# Supplementary Note: Sequential substitutions in a nanobody directed at an Arm DNA-binding domain-containing protein

The target was an Arm DNA-binding domain-containing protein from Flavobacteriaceae, possibly one domain of a longer sequence. The binder was a nanobody of 126 residues. Both chains were numbered sequentially from the first residue shown, not by an antibody scheme.

Target sequence: MNKHKIRVLFVIALNRIKKNNQAPIYCRITYNKKRKKFSTGIFINPDDWNSKQQIAKPPNKYKNLNTQLSLISQKINEAFLMLQILPNG

Starting binder sequence: QVQLVESGGGLVQPGGSLRLSCAASGSIAVISTMGWYRQAPGKQRELVAHIGYFGGTDYADSVKGRFTISRDNAKNTVYLQMNSLKPEDTAVYYCNEEALYQLSSPSDPFTEYDSWGQGTQVTVSS

A model of the two together, with the target as the first chain:
């Protein structure tokens, strides 16, 4: 059994904001004190991003975006879980 | 190791269409964002379009309404349908993948790569 938990966090890269005030969302994975980061391909107006709650607001406007972020997190957690279940890989 | 292979470039008349393809071979990503960049002679490389794993898209303003990006996750392939082509679309088009890959290591189970293809020439001229 792994003694470490995986954490998936979405972060906004304000230093890469486009002229239309859209900033890219990156996915950051933390496990065993190591961090990996990759682009989600999703962009958001930073004023609409709630980093503490990890959602775009208002939820009605961003239903599809928030669903895509949830699916990304789910896929990563499922890949991690499968590694833990399989005997000696 | 991941190899990106572009195809579909060529010479076309103004107003014509081309479809670019880019297949990723080797390791299969857990999650990836794929896209197309282009570089015209004497200019810097610029983003054309990105597509996320679950279908979110983003386009350069200069190609909106004319170009459509799509992907087939089962084939790990991204496509760019280019319609209403103009001479200013002339460039080398590069495929890009930013991806997360799973490793078998319990202590470090994921790695990320930023991969590029070698490019395919698109020329729009009469």
């Amino acid at each position: 059994m792994n003694k470490h938990k995986i954490r998936v966090l979405f972060v906004i890269a304000l230093n890469r904001i486009k002229k239309n005030n859209q900033a890219p969302i990156y996915c950051r994975i933390t496990y065993n004190k190591k961090r990996k980061k990759f682009s989600t391909g999703i962009f958001i107006n930073p004023d609409d991003w709630n980093s503490k709650q990890q959602i775009a607001k208002p939820p009605n406007k961003y239903k599809n975006l928030n669903t895509q972020l949830s699916l990304i997190s789910q896929k990563i957690n499922e890949a991690f879980l499968m590694l833990q279940i399989l005997p000696n890989g | 190791q991941v190899q990106l292979v572009e195809s579909g470039g060529g010479l076309v008349q103004p107003g014509g269409s081309l479809r670019l393809s880019c297949a990723a071979s080797g390791s299969i990503a857990v999650i990836s964002t794929m896209g197309w960049y282009r570089q015209a002679p004497g200019k810097q490389r610029e983003l054309v379009a990105h597509i996320g794993y679950f279908g979110g898209t983003d386009y350069a303003d200069s190609v909106k309404g004319r170009f459509t990006i799509s992907r087939d996750n089962a084939k790990n392939t991204v496509y760019l349908q280019m319609n209403s082509l103009k001479p200013e679309d002339t460039a080398v088009y590069y495929c890009n993948e930013e991806a997360l890959y799973q490793l078998s290591s319990p202590s470090d189970p994921f790695t990320e790569y930023d991969s590029w293809g070698q490019g395919t020439q698109v020329t729009v001229s009469s």

Everything below was computed, not measured: a structure prediction model supplied the poses, and its judgment of the interface, not an assay, decided each outcome.

In its modelled pose, the starting binder lay across a target helix (roughly Gln68 to Leu83) and the neighboring strands (Ile29 to Phe43). From CDR1, binder Val30 and Ile31 met the helix at target Lys75, with Ile31 also reaching Phe38 and Ile72, while the Thr33 side chain hydrogen-bonded to the backbone of target Ser39, Thr40 and Gly41. From CDR2, binder Tyr53 covered target Lys75, Phe54 sat against Leu71 and Ile72, the backbone of Gly56 hydrogen-bonded to Gln68, and Asp58 formed a salt bridge with Lys18. The long CDR3 placed binder Leu100 among target Ile29, Phe38 and Ile76, Phe110 among Ile6, Ile76, Ala79 and Phe80, and Asp108 in a salt bridge with Lys36.

Each variant below was built on the baseline, meaning the best design up to that point.

1. The p.Val30Tyr + p.Glu112Ile variant of the binder was predicted to keep its affinity, and the baseline stood. Val30 had touched target Lys75 and Ala79; Tyr30 touched both and added side-chain hydrogen bonds to their backbone. Glu112 had lain along target Lys36, whereas Ile112 met Lys36, Lys37 and Phe38. The wider nonpolar contact may have offset the loss of a negative charge beside lysine, but the two swaps were not separated.

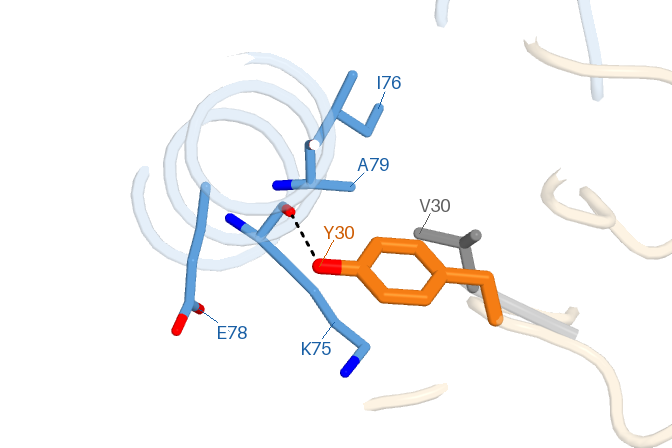
Close-up of p.Val30Tyr, with the old side chain in gray, the new one in orange and target residues Lys75, Ile76, Glu78 and Ala79 in blue. These views use one predicted model apiece and draw its polar contacts as dashes; only those that persist from model to model count as bonds in the text.

2. For p.Tyr53Glu + p.Leu100Glu, the predicted affinity flag read down, by a wide margin, and the baseline was retained. Tyr53 had covered target Lys75, and Leu100 had been enclosed by target Ile29, Phe38 and Ile76. The model gave no trustworthy placement for the variant, so no new contacts could be read. A plausible reason is that Glu100 put a charge among nonpolar side chains, although the share due to Glu53 is unknown.

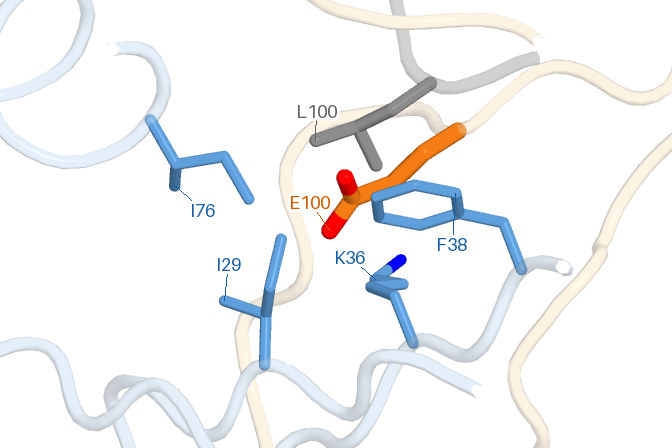
Close-up of p.Leu100Glu laid onto the pose of the earlier design, with target residues Ile29, Lys36, Phe38 and Ile76.

3. With p.Ile31Arg + p.Tyr53Gly considered, binding to the target was expected to decrease greatly relative to the baseline, which was kept. Ile31 had rested on target Phe38, Ile72 and Lys75, and Tyr53 on the same Lys75. The predicted pose was again too uncertain to interpret. Arg31 would have brought positive charge toward a lysine while Gly53 removed an aromatic ring; either could have contributed.

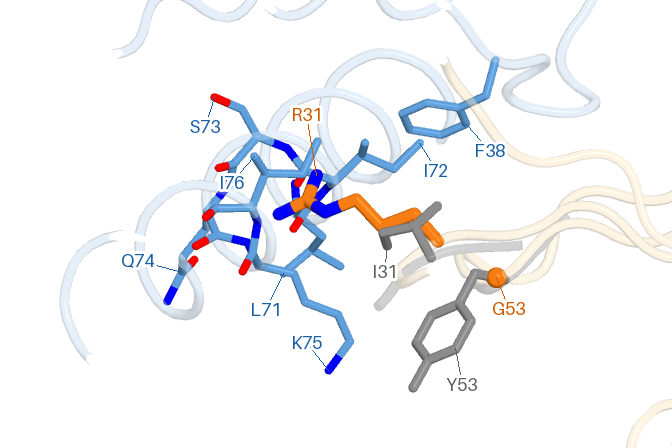
Close-up of p.Ile31Arg + p.Tyr53Gly laid onto the pose of the earlier design, with target residues including Phe38, Leu71, Ile72 and Lys75.

4. Consider p.Glu98Gly + p.Gln102Met: relative to the baseline, predicted affinity was neither raised nor lowered, and the swaps were not carried forward. Gln102 had touched target Ala79 and hydrogen-bonded to its backbone; Met102 kept the touch and lost the hydrogen bond. Residue 98 made only slight contact with target Ser39, whether Glu or Gly. The nonpolar methionine probably suited Ala79 well enough to offset the lost polar contact.

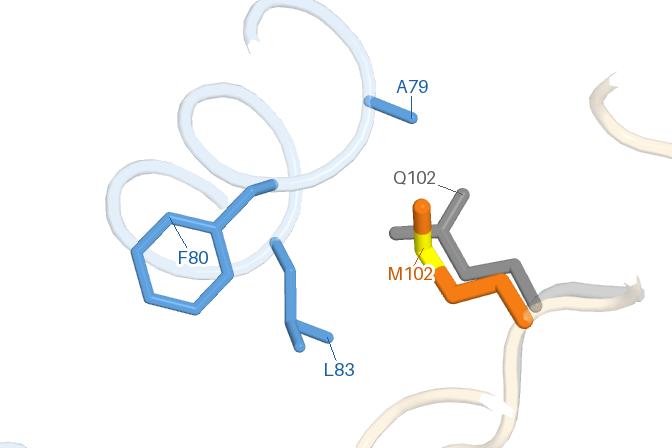
Close-up of p.Gln102Met, with target residues Ala79, Phe80 and Leu83.

5. The binder was altered by p.Phe54Tyr + p.Gly56Ser, and its predicted grip on the target was thereby tightened, so both swaps entered the baseline. Phe54 had lain against target Leu71 and Ile72; Tyr54 held both and also met Gln68. Gly56 had offered only a backbone hydrogen bond to Gln68. Ser56 preserved it and added a side-chain hydrogen bond to the backbone of target Gly41. That new polar contact may have helped, but the pair was tested only together.

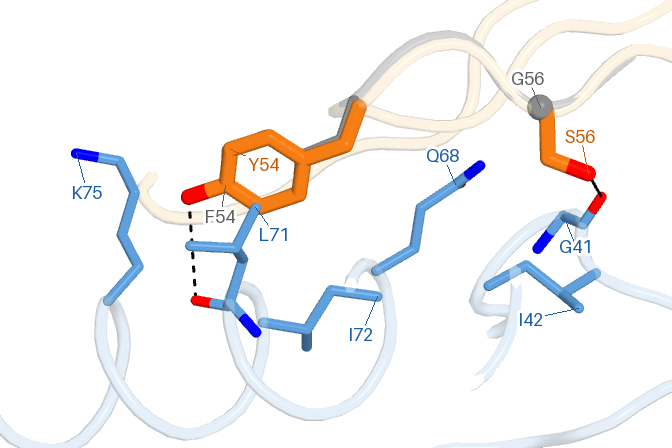
Close-up of p.Phe54Tyr + p.Gly56Ser, with target residues including Gly41, Gln68, Leu71 and Ile72.

6. As far as predicted binding to the target went, p.Gly52Ala + p.Asp108Tyr was beneficial, and both swaps joined the baseline. Gly52 had only grazed target Thr40, while Ala52 rested on Gly41. Asp108 had contacted target Lys34 and paired with Lys36 in a salt bridge. Tyr108 gave up that salt bridge but spread over Ile29, Tyr31, Lys34, Lys36 and Phe38, with a side-chain hydrogen bond to the backbone of Ile29. The broader aromatic contact probably outweighed the lost charge pair, though Ala52 may have contributed.

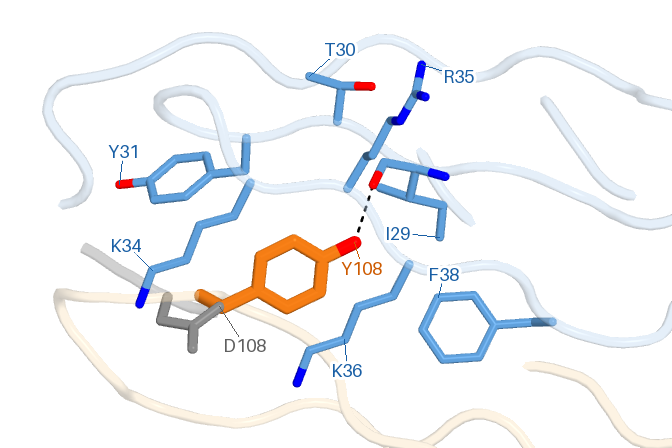
Close-up of p.Asp108Tyr, with target residues including Ile29, Tyr31, Lys34, Lys36 and Phe38.

7. The p.Gly55Leu + p.Tyr108Trp variant of the binder was predicted to lose much of its affinity, and the baseline was unchanged. Leu55, like Gly55, barely met target Gln68. Trp108 still covered target Ile29, Tyr31, Lys34 and Lys36 and gained Arg35, but it lost Phe38 and the hydrogen bond to the Ile29 backbone. Tryptophan lacks tyrosine's hydroxyl, which may matter here. The contacts do not fully explain so large a drop, and Leu55 cannot be excluded as a cause.

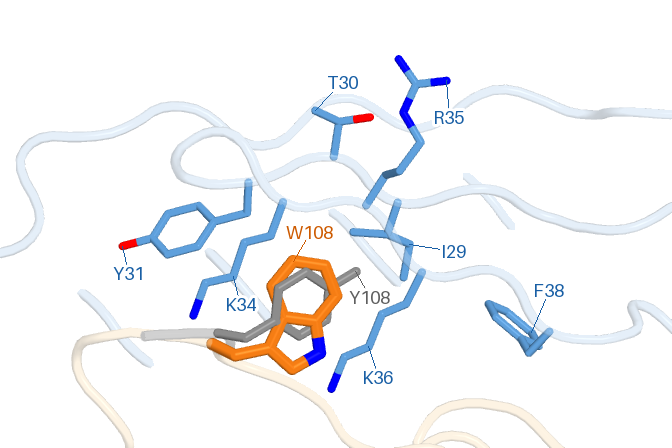
Close-up of p.Tyr108Trp, with target residues including Ile29, Tyr31, Lys34, Arg35, Lys36 and Phe38.

8. For p.Ser104Val + p.Tyr108Val, the predicted affinity flag read down, and the baseline stayed in place. Ser104 had made only faint contact with target Leu83 and Gly89, and Val104 made none that was steady. Val108 merely grazed target Lys36, where Tyr108 had spanned five residues and hydrogen-bonded to the Ile29 backbone. The small side chain was probably too short to replace the tyrosine, although the swap at 104 was not tested apart.

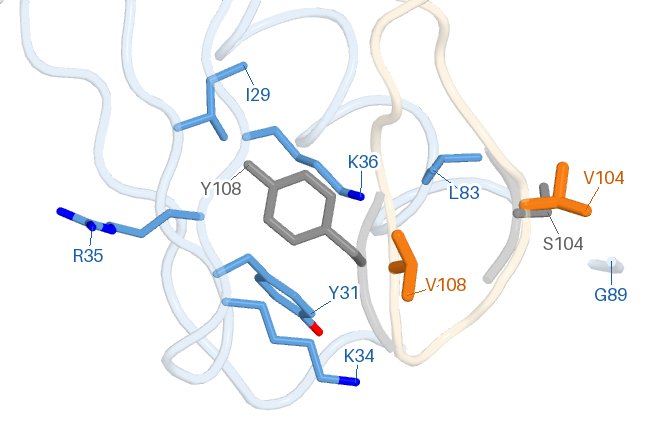
Close-up of p.Ser104Val + p.Tyr108Val, with target residues including Ile29, Tyr31, Lys36, Leu83 and Gly89.

9. Once p.Leu100Lys + p.Pro106Gly was considered, binding to the target was expected to fall far below the baseline, which was kept. Leu100 had filled the nonpolar site formed by target Ile29, Phe38 and Ile76; Pro106 had only brushed Tyr31. No reliable pose emerged for the variant. The charge on Lys100 was probably poorly matched to those nonpolar neighbors, but the more flexible Gly106 may also have done harm.

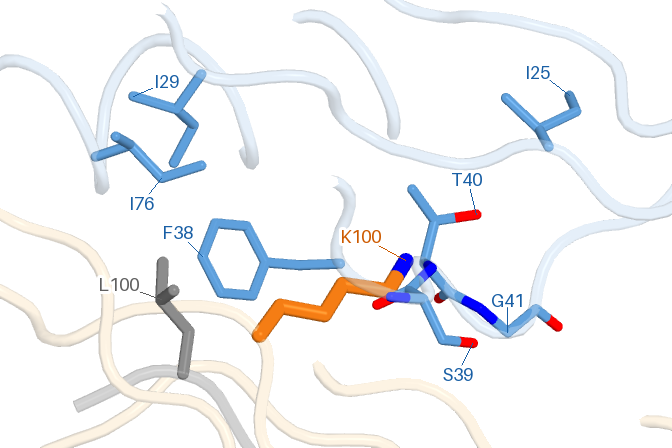
Close-up of p.Leu100Lys laid onto the pose of the earlier design, with target residues including Ile29, Phe38 and Ile76.

10. Consider p.Tyr54Phe + p.Tyr108Asp: relative to the baseline, the predicted affinity of this binder was lowered, and neither swap was adopted. Phe54 retained the contacts of Tyr54 with target Gln68, Leu71 and Ile72. Asp108 regained the salt bridge with target Lys36 and touched Lys34, but lost Ile29, Tyr31 and Phe38. One charge pair probably did not repay the lost aromatic surface, though removal of the hydroxyl at 54 may also have counted.

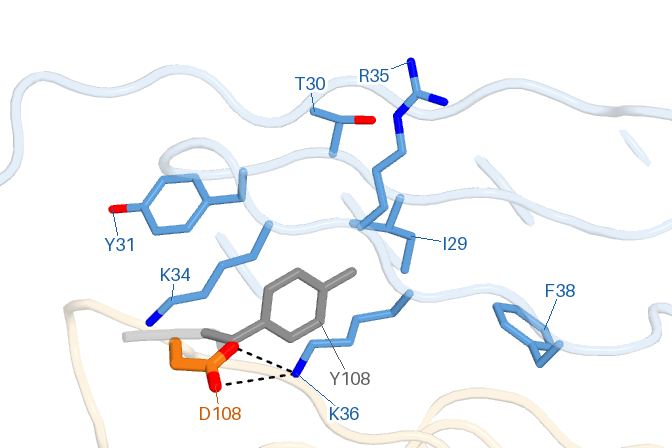
Close-up of p.Tyr108Asp, with target residues including Ile29, Tyr31, Lys34, Lys36 and Phe38.

11. The binder was altered by p.Tyr54Phe + p.Tyr108Asn, and its predicted grip on the target was thereby loosened severely; the baseline stood. Phe54 again touched target Gln68, Leu71 and Ile72. Asn108 only skimmed Lys34 and Lys36, without the hydrogen bond to the Ile29 backbone that Tyr108 had made. Asparagine has neither an aromatic ring nor a charge to pair with lysine, which probably left this position weak.

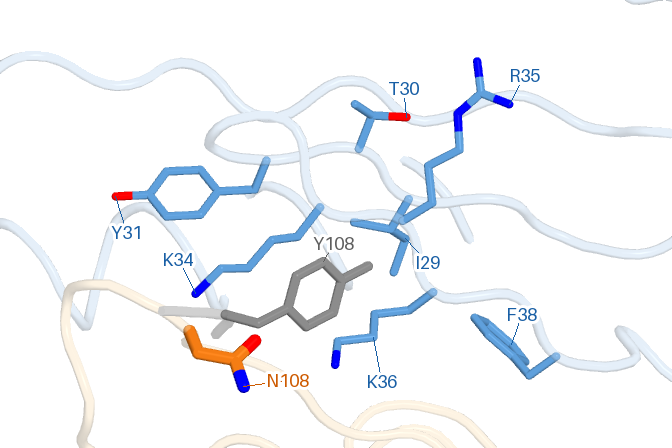
Close-up of p.Tyr108Asn, with target residues including Ile29, Tyr31, Lys34, Lys36 and Phe38.

12. As far as predicted binding to the target went, p.Thr33Asp + p.Tyr108Ile was strongly detrimental, and the baseline was retained. Thr33 had hydrogen-bonded through its side chain to the backbone of target Thr40 and Gly41; Asp33 only grazed Ser39 and Gly41. Ile108 had no steady contact with the target. The whole pose moved, and the backbone hydrogen bond from Ser56 to Gln68 disappeared. Loss of the tyrosine's ring and hydroxyl probably contributed, but the effect of Asp33 cannot be separated.

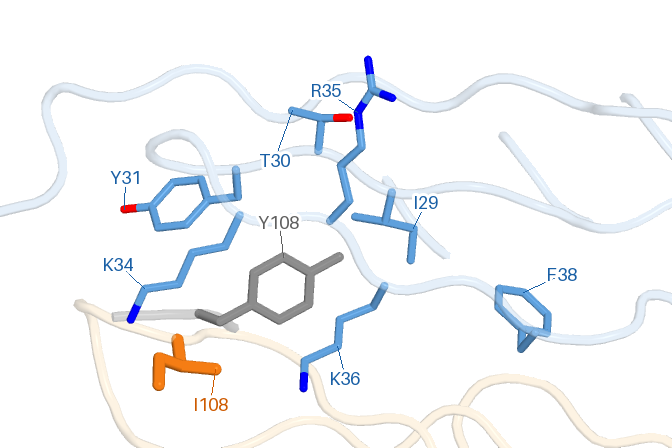
Close-up of p.Tyr108Ile, with target residues including Ile29, Tyr31, Lys34, Lys36 and Phe38.

13. The p.Tyr53Trp + p.Tyr54Asn variant of the binder was predicted to lose affinity heavily, and the baseline did not change. Tyr53 had sat on target Lys75, and Tyr54 on Gln68, Leu71 and Ile72. The variant yielded no dependable pose. Asn54 was smaller and lacked an aromatic ring, a likely handicap beside leucine and isoleucine. Trp53 did remain aromatic, so its part in the result is unclear.

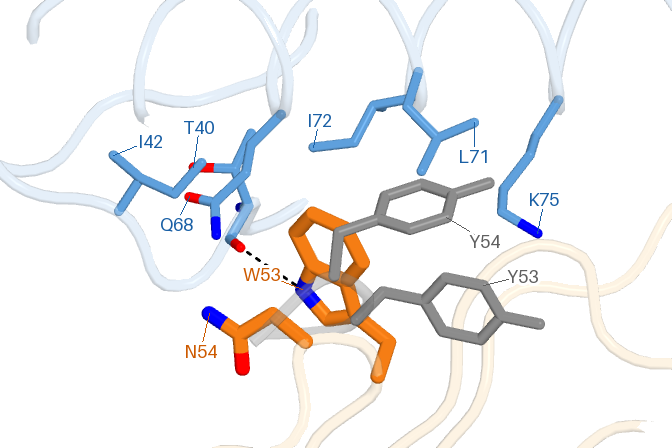
Close-up of p.Tyr53Trp + p.Tyr54Asn, with target residues including Gln68, Leu71, Ile72 and Lys75.

14. For p.Gln102Tyr + p.Pro109Val, the predicted affinity flag read down, and the baseline was kept. Tyr102 reproduced the contacts of Gln102 with target Ala79 and Leu83, including the side-chain hydrogen bond to the Ala79 backbone. Val109 kept Tyr31 and Phe80 and added Leu83. The swapped positions therefore do not explain the decline. Elsewhere, binder Val30 lost target Lys75 and Ile76, and Tyr108 lost its packing against Ile29, which may be part of the reason.

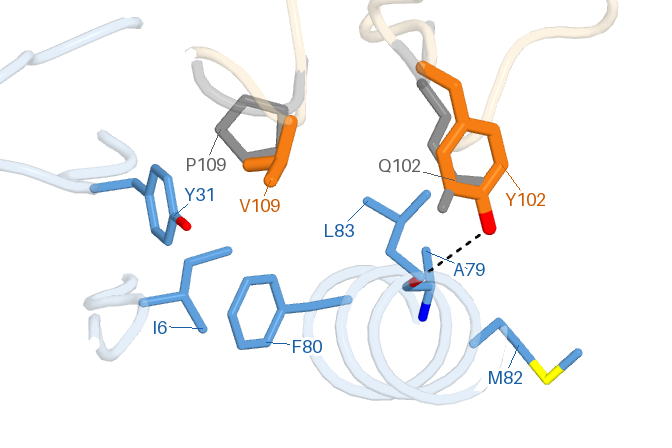
Close-up of p.Gln102Tyr + p.Pro109Val, with target residues including Tyr31, Ala79, Phe80 and Leu83.

15. With p.Tyr53Ser + p.Phe110Met considered, binding to the target was expected to decrease greatly relative to the baseline, which remained. Tyr53 had covered target Lys75, and Phe110 had nestled against Ile29, Ile76 and Phe80. The model could not place this variant with confidence. Both swaps removed an aromatic ring, a probable cost, but the result does not show which mattered more.

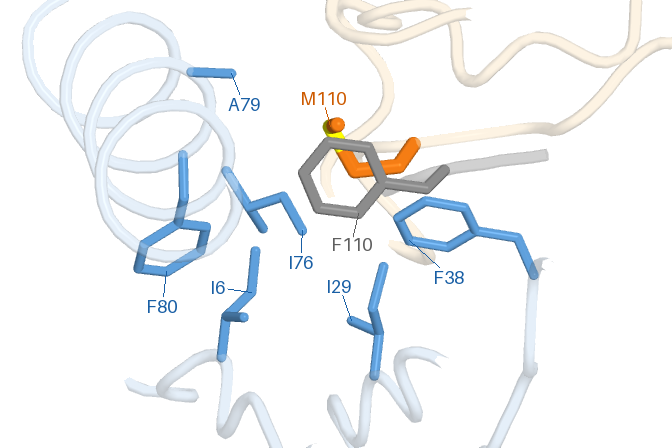
Close-up of p.Phe110Met, with target residues including Ile29, Ile76, Ala79 and Phe80.

16. Consider p.Thr33Val + p.Gln102Arg: relative to the baseline, the predicted affinity of this binder for the target was raised, and both swaps were carried forward. Thr33 had hydrogen-bonded to the backbone of target Thr40 and Gly41; Val33 lost those bonds but lay against Ser39, Thr40 and Gly41. Arg102 kept the contacts with Ala79 and Leu83 without the hydrogen bond of Gln102. Broader nonpolar contact at 33 may have helped, but the contacts do not fully account for the gain.

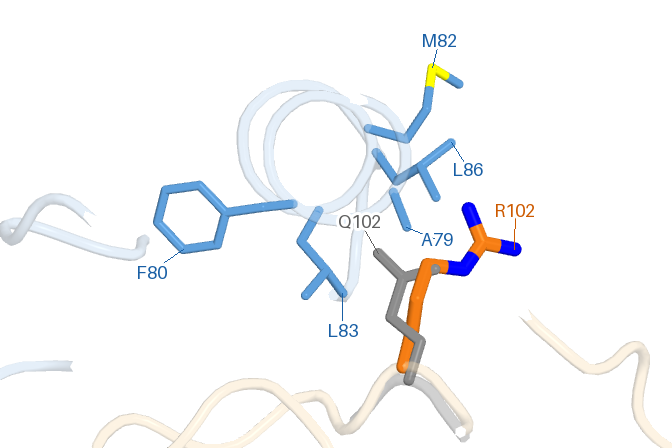
Close-up of p.Gln102Arg, with target residues including Ala79, Phe80, Leu83 and Leu86.

17. The binder was altered by p.Tyr53Asn + p.Tyr54Arg, and its predicted grip on the target was thereby loosened drastically, leaving the baseline as it was. Tyr53 had rested on target Lys75, and Tyr54 on Gln68, Leu71 and Ile72. No credible pose was obtained. Two neighboring aromatic rings were lost at once, which probably weakened the hold on the helix, though the swaps cannot be judged separately.

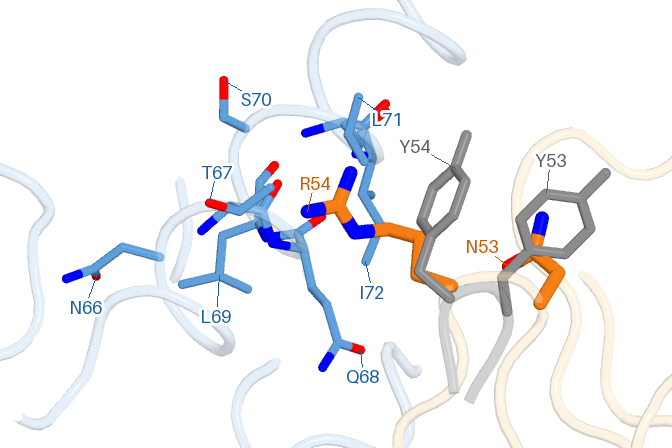
Close-up of p.Tyr53Asn + p.Tyr54Arg laid onto the pose of the earlier design, with target residues including Gln68, Leu71 and Ile72.

The best design overall was therefore the variant from paragraph 16. It carried p.Thr33Val, p.Gly52Ala, p.Phe54Tyr, p.Gly56Ser, p.Asp108Tyr and p.Gln102Arg, and was predicted to bind far better than the starting design.

Final binder sequence: QVQLVESGGGLVQPGGSLRLSCAASGSIAVISVMGWYRQAPGKQRELVAHIAYYGSTDYADSVKGRFTISRDNAKNTVYLQMNSLKPEDTAVYYCNEEALYRLSSPSYPFTEYDSWGQGTQVTVSS

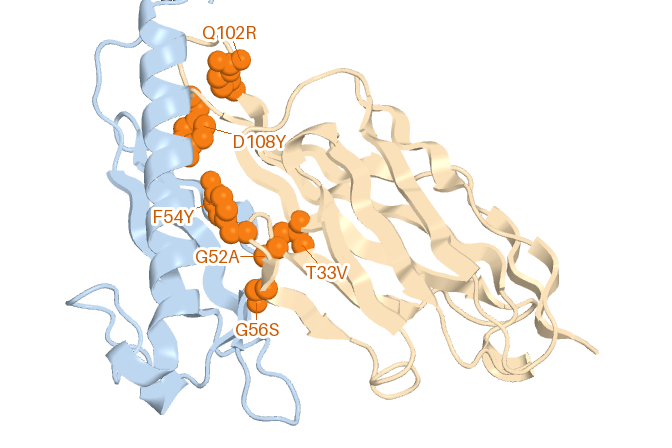
The whole final complex, with the target in pale blue, the binder in pale orange and the side chains that differ from the start as orange spheres.

What this target wants from a binder, as far as the predictions go, is a largely nonpolar and aromatic surface with a few well-placed polar contacts. At binder position 108, they favored tyrosine, which covered the strand residues from Ile29 to Phe38 and hydrogen-bonded to the Ile29 backbone. Trp, Val, Asp, Asn and Ile all appeared in weaker variants, each alongside another swap. Leucine at 100 suited the nonpolar site formed by target Ile29, Phe38 and Ile76; the two variants with a charge there, Glu or Lys, fell far behind.

Against the helix, the predictions favored keeping Tyr53 over target Lys75, an aromatic residue at 54 beside Leu71 and Ile72, and Phe110 near Ile76 and Phe80. Every variant that changed Tyr53 did badly, but always with a second swap, so its own weight remains uncertain. Ile31 likewise appears better left nonpolar than made positive near Lys75.

Around the target's Ser39 to Gly41 turn, small residues fitted: Val33, Ala52 and Ser56 all arrived in improved variants, though none was tested alone. Asp33 appeared in a much weaker one. Position 102 was more permissive, with Met neutral and Arg part of an improvement, while 30 and 112 tolerated their one joint change. The predictions advise against burying charge at 100, trimming the aromatic residues, or trading Tyr108 for a lone salt bridge.